# Editing a minibinder against a phosphotransferase-domain protein

A tyrosine on one of the target's helices stands out at this site: the starting binder gathers around it from its N-terminal loop and its first two helices. The target is an aminoglycoside phosphotransferase domain-containing protein from leotiomyceta, and the binder has 67 residues. All structures and outcomes here are computed predictions, not assay results.

Target sequence: MALVPQSVNLEQRWDTLNRAARLKICEQLRLLILELRTLRHAPGEFFLGHINRKPLGDIVFTSENCPPAGPFASVAEFHDWMSTTIKTPLRHHFPGKEVSEIPDAYREAMSDDWDVVFTHADLHPSNVMVSDESNESSCKITAIIDWRQSGWYPDYWEFCKAAYTADVYGEWLDVYIPLFLDEPSCVDT

Starting binder: MRYKKSKYYKKAKKIAKKYGVESELFVKILAILLILAEKLLKKLAKKGDDYSKYKKFFYLDDNLFGF

This is the structural model for those sequences.
């Protein structure tokens, strides 16, 4: 009789893994993320959003009174939407100005030249399921769970969102996340 | 909530307080933008590129929105 392997999440297992086992898990995560990023929109169907062209579902956008975060036809539309959204509560500092007239140094500095990739958007250890085996060298990823925030985002989003949810003083942010997610960078031209 | 322990969330919260903003949406979006800006500016500084508009984030936080 074949038994279904027991699985726990990586947060539960992490402290029992030595550094070599942790690095193997990160290598597996990197390969899974690279595979995820091979997904493409159908030709002529480019957008940012959740599946079926729904608004983006990241928890960043689930605050009370948040306008729908898309779907967007371009990265520039997404960036403009975020700029408008953060400037709206600043209106009391700018009497007589429309929201569009409020300066936004972040928007001015932000490139719109990003690939749009399928993104999990909630990549933290409790969403990484691993085998629960006594031999730590055989610990492997069995599933990535909780895709409720996933969708088509600029390629910087996976890294930034993982950093956003990481513990302030833990090695996860400073050591391990960079091993499986590339830090954002400007395109060199 | 996991994100509320983030140093980026905490920094965004302080900026929101400085501007008199009580919007959680503002704080969360700003926290993401702070992470992105930090990584991009680190890379530009390492290459020695002269992107003075990007360097303003380090010195003139009070002028991010034209105050």

That tyrosine is target Y164. Binder helix 2 runs past it along a largely hydrophobic surface, while helix 3 and the tail lie near target Y106. Each trial edits the incumbent, the best binder so far, and is compared with it.

## I32→M

What does a more flexible side chain do in the middle of helix 2? I32→M is predicted to be tolerated, and the incumbent stays. Methionine meets target V60, W157, C160, K161 and Y164 just as isoleucine does, suggesting that either hydrophobic shape fits.

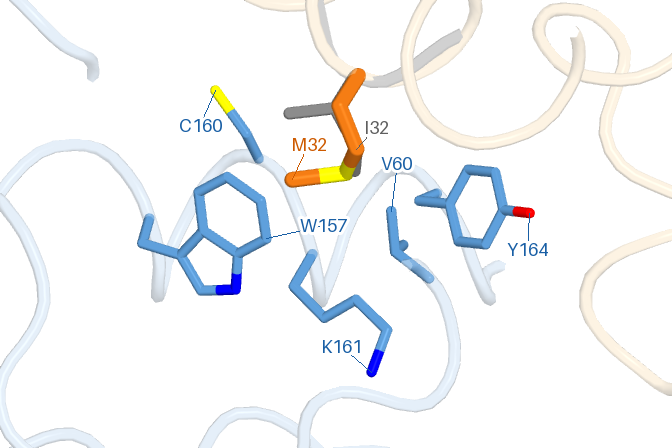
I32→M beside target V60, W157, C160, K161 and Y164, with the old side chain gray, the new one orange and target residues blue. Here and below, any dashes link polar atoms that lie close in one sampled model; only those that persist from model to model count as bonds in the text.

## Y3→M and F57→L

What happens when two aromatics become aliphatic? Predicted binding holds level, so neither edit is kept. Residue 3, in the opening loop, trades target Y164 for T165. In helix 3, leucine retains phenylalanine's contacts with target A105, Y106 and A109.

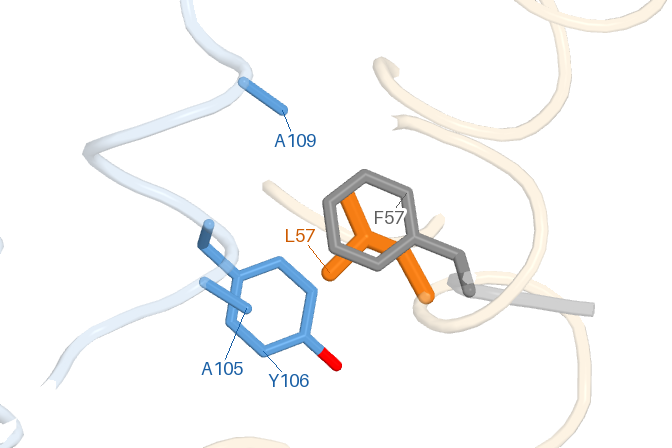
F57→L with target A105, Y106 and A109.

## E24→D and L25→F

How does helix 2 respond to a shorter acid and a new ring? The pair leaves computed binding about the same and is set aside. D24 forms a hydrogen bond to target S63, while residue 25 loses its own. F25 adds target N65 and P89, but binder F26 and I29 lose P89 and T85 respectively, so gains and losses may cancel.

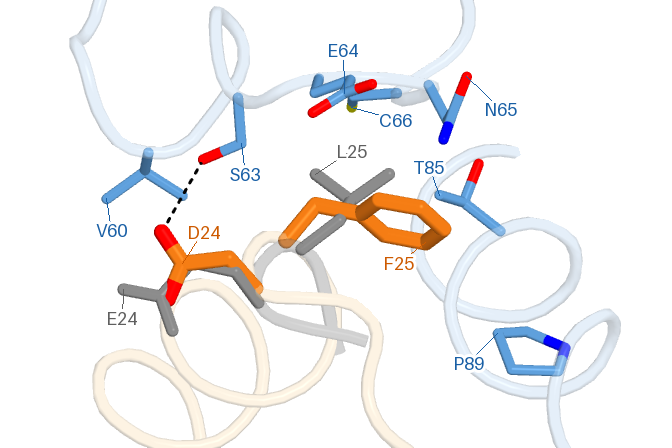
E24→D and L25→F near target S63, N65, C66, T85 and P89.

## D49→K and F57→L

What if the leucine comes with a charge reversal in a loop? This combination is predicted to be advantageous and becomes the incumbent. Residue 49 has no lasting target contact with either charge. L57 stays against target A105 and Y106, leaves A109 and gains a backbone hydrogen bond to Y106. Neither edit is tested alone, so neither can take the credit.

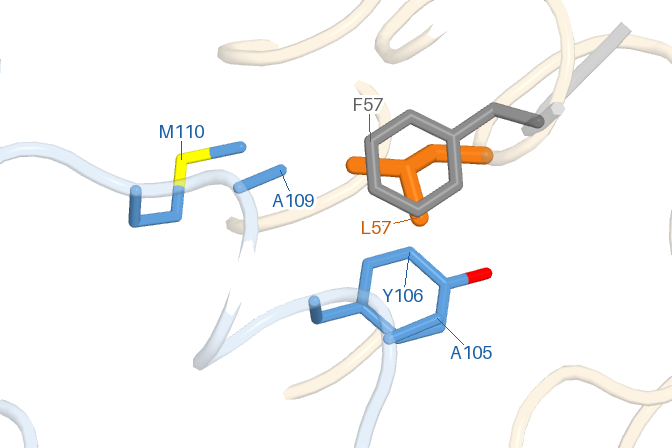
F57→L with target A105, Y106, A109 and M110.

## L40→I and F67→I

How does isoleucine fare late in helix 2 and at the tail's tip? Both edits are predicted to be tolerated together, and the incumbent stands. I40 keeps target C186 but gives up W114, P184 and S185, at surprisingly little apparent cost. I67 rests on target H93 and F94, as phenylalanine does.

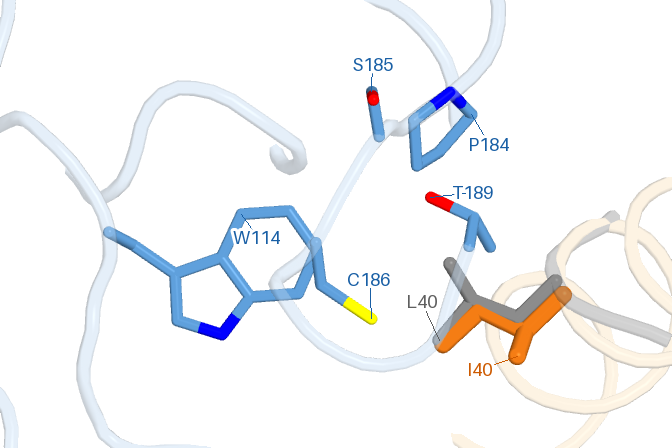
L40→I near target W114, P184, S185 and C186.

## S6→T and I35→M

What follows from adding a methyl in the opening loop and removing a branch in helix 2? Computed binding goes down, and both edits are dropped. T6 settles against target V168, which serine only grazes. M35 keeps isoleucine's partners, target C160, A163 and Y164. Binder S23 and L40 lose contacts elsewhere, but the cause is unclear.

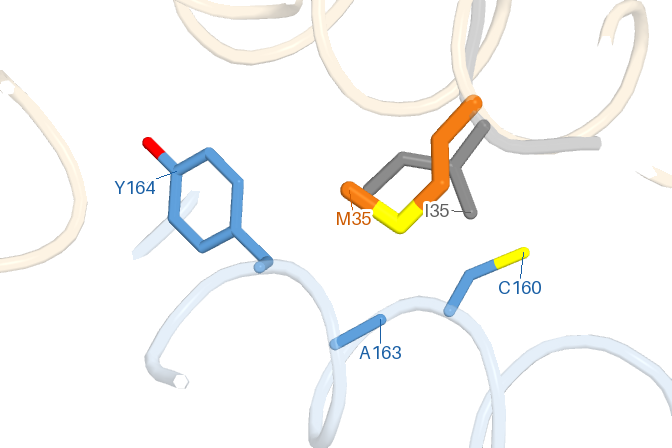
I35→M with target C160, A163 and Y164.

## Y19→E and V21→P

What do an acid in helix 1 and a proline just beyond it bring? Predicted binding is weaker, so the incumbent remains. Y19 lies on target L90 and makes a backbone hydrogen bond to H93, while V21 covers P89 and L90. Their replacements hardly reach the target, and binder S23 and F26 also leave P89. Lost hydrophobic cover is a plausible cause, though proline may also reshape the loop.

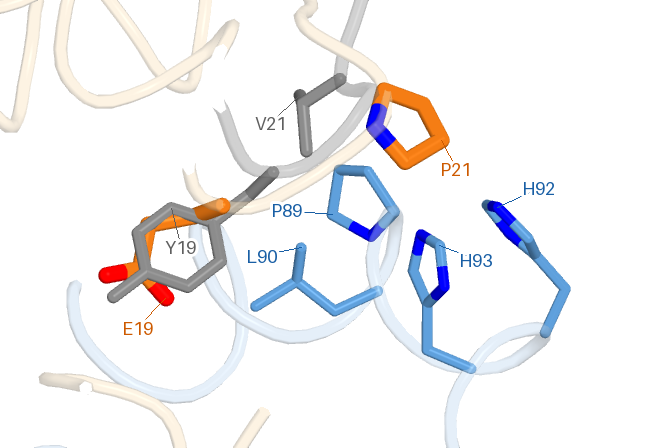
Y19→E and V21→P near target P89, L90, H92 and H93.

## K39→F

How does a ring compare with lysine in helix 2? K39→F is predicted to be damaging and is discarded. Phenylalanine keeps target F159 and P184 and adds E183, but cannot complement that acid's charge. Binder L34, L36 and L57 also lose contacts, hinting that the ring disturbs the wider fit.

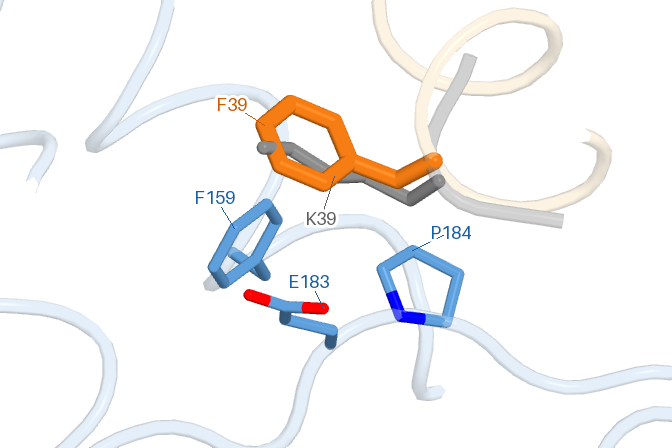
K39→F with target F159, E183 and P184.

## A37→M

What does a longer side chain do at this helix 2 position? Computed binding barely moves, and alanine stays. Methionine reaches target Y106, where alanine has no stable contact, but binder L40 loses target W114, perhaps offsetting the gain.

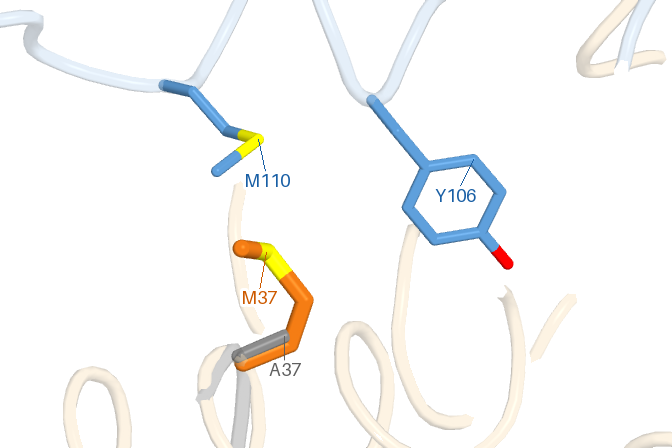
A37→M near target Y106 and M110.

## S23→T and F65→V

How do β-branched residues fare in two loops? With this pair, computed binding goes down, and the incumbent is unchanged. Residue 23 loses target P89. F65 spans target I86, L90, D104 and Y106, whereas valine only brushes Y106, and binder L64 loses its backbone hydrogen bond with target A105. The missing ring is a likely cause, though it is not isolated.

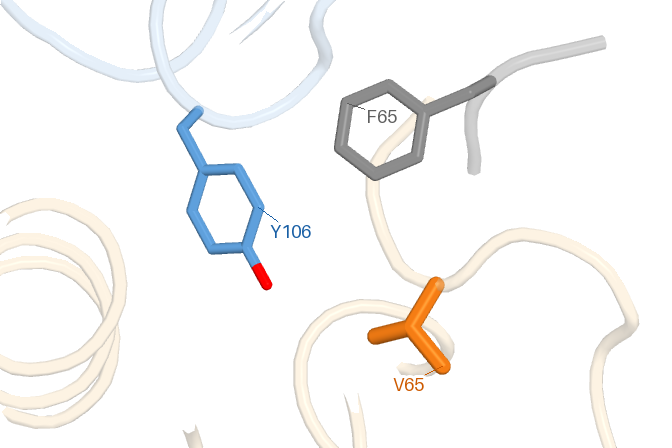
F65→V near target Y106, with the old binder laid onto the new pose.

## G20→Y

What happens when a loop glycine gains a large ring? G20→Y is predicted to be tolerated but is not adopted. Glycine skims target H92, and tyrosine only skims H92 and H93, so the added bulk seems to find little use.

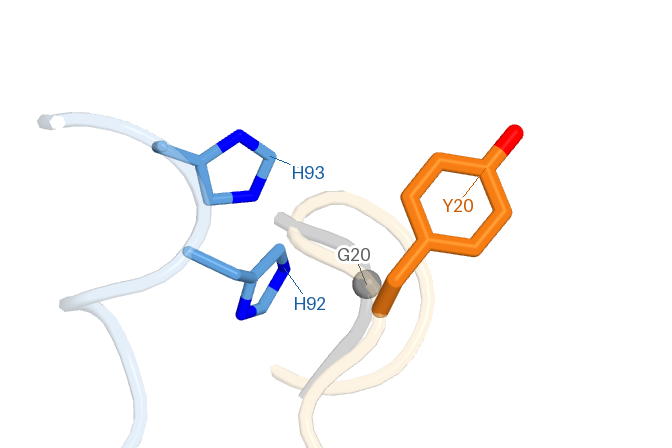
G20→Y near target H92 and H93.

## L30→Y and L57→Y

What about tyrosines in helices 2 and 3? The pair is predicted to be damaging, and both leucines stay. Each leucine touches target Y106, but neither tyrosine does. Y30 merely grazes target I86, while Y57 sits on A105 and A109 without the backbone hydrogen bond. Either ring may fit poorly beside Y106.

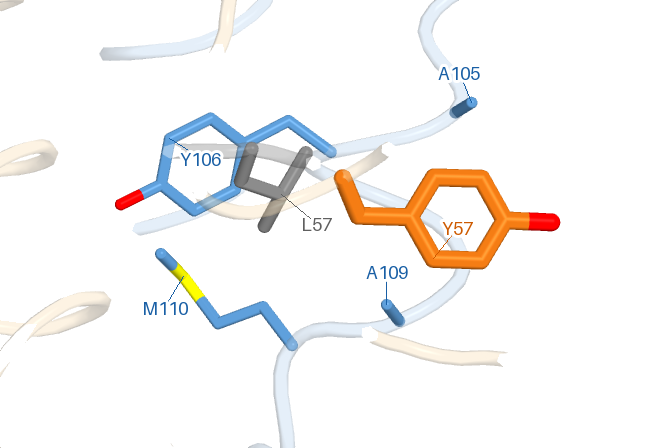
L57→Y with target A105, Y106, A109 and M110.

## A31→G

What does removing a methyl from helix 2 do? Predicted binding is stronger, and G31 joins the incumbent. Alanine presses on target Y164, which glycine scarcely touches. Binder S6 and Y8 now lie against that ring, and R2 against target T165. Although glycine usually destabilizes helices, here it may let the binder's N-terminal region close around Y164.

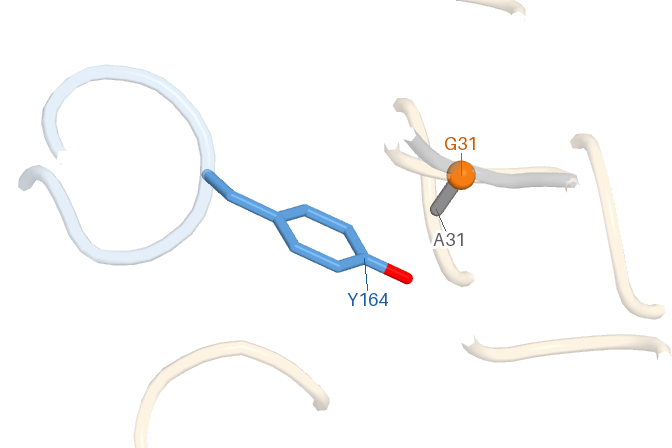
A31→G beside target Y164.

## L36→F

How does a larger hydrophobe sit midway along helix 2? L36→F makes computed binding go down, so leucine remains. Phenylalanine keeps target W114, Y156 and P184 but swaps C160 for M110. Binder L40 loses target W114 and K43 loses E183, suggesting that the ring crowds a leucine-sized space.

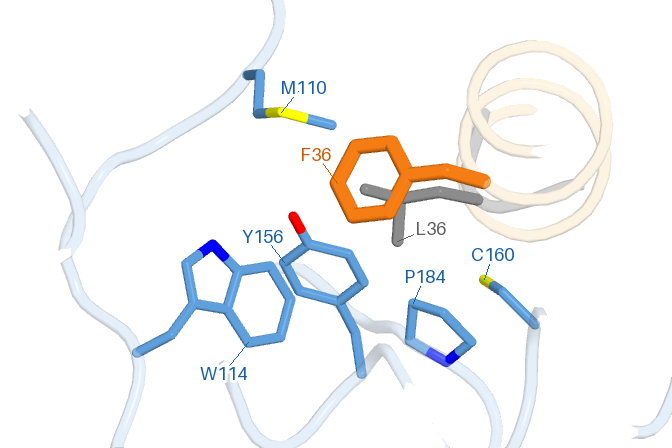
L36→F among target M110, W114, Y156, C160 and P184.

## Y9→F

Does this helix 1 hydroxyl matter? Its removal is predicted to be tolerated, leaving the incumbent in place. Either ring lies against target Y164, so the hydroxyl appears dispensable.

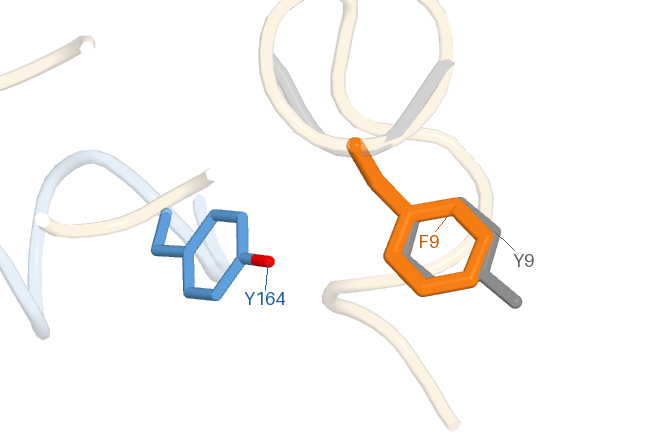
Y9→F beside target Y164.

## L34→Y

How does tyrosine fare at this helix 2 position? Predicted binding is weaker, and the edit is not kept. Both side chains make only glancing contact with target Y106. Binder F65 loses that residue and L30 loses target I86, so the effect may be indirect.

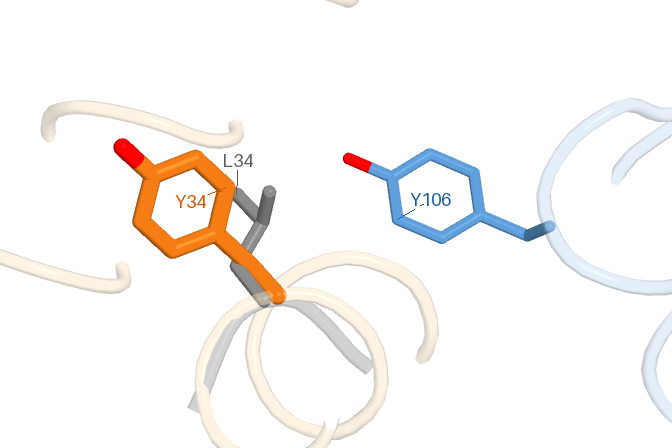
L34→Y near target Y106.

## Y9→M and K43→L

What do aliphatic replacements in helices 1 and 2 do? Together they are predicted to be damaging and are set aside. M9 still touches target Y164. K43 reaches target E183, P184, S185 and T189, but leucine keeps only S185. Binder R2 also loses its hydrogen bond to target H124. Lysine's length and charge may matter, though either edit could be responsible.

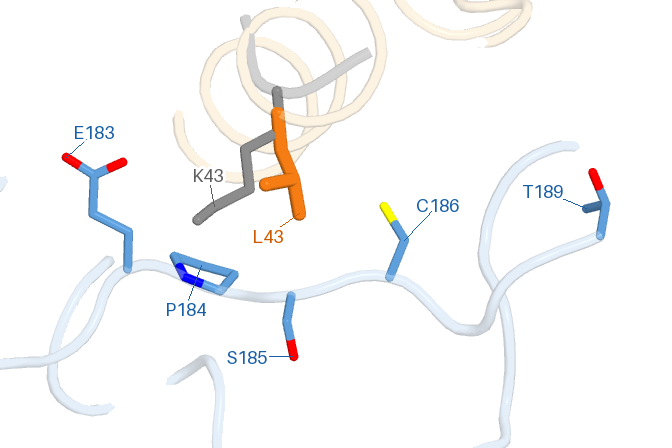
K43→L near target E183, P184, S185 and T189.

## What the target wants

The best design carries A31→G, D49→K and F57→L. Its predicted binding is far stronger than the start's, and its interface is modelled with confidence.

Final binder: MRYKKSKYYKKAKKIAKKYGVESELFVKILGILLILAEKLLKKLAKKGKDYSKYKKLFYLDDNLFGF

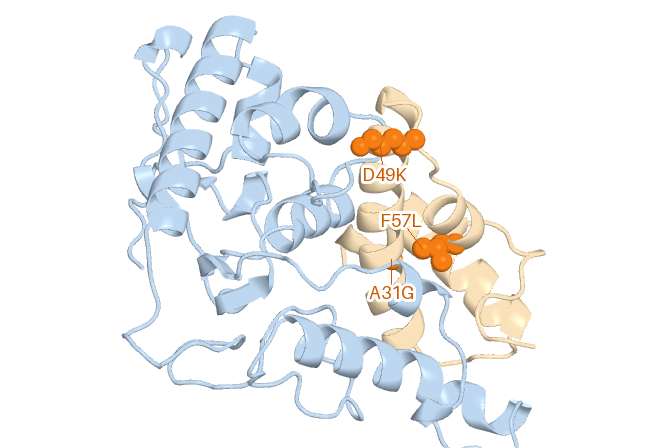
The final complex, with the target pale blue, the binder pale orange and side chains that differ from the start as orange spheres.

The predictions favor a hydrophobic face on binder helix 2, built from F26, I29, L30, I32, L33, I35 and L36. Position 32 accepts methionine, while 36 prefers leucine to phenylalanine. Around target Y164, they favor glycine at binder position 31, with Y3, S6, Y8 and either tyrosine or phenylalanine at 9 enclosing the ring. Binder R2 adds a salt bridge to target E11.

Near target E183 and P184, lysine is favored at binder position 39. Paired edits give less certain support to K43, to K49 with L57, and to Y19, V21 and F65 as hydrophobic cover for target L90.

The predictions argue against aromatic replacements at binder positions 34, 36 and 39, tyrosines at 30 and 57 together, and probably a small residue at 65. Extra bulk at 20 or 37 brings no computed gain.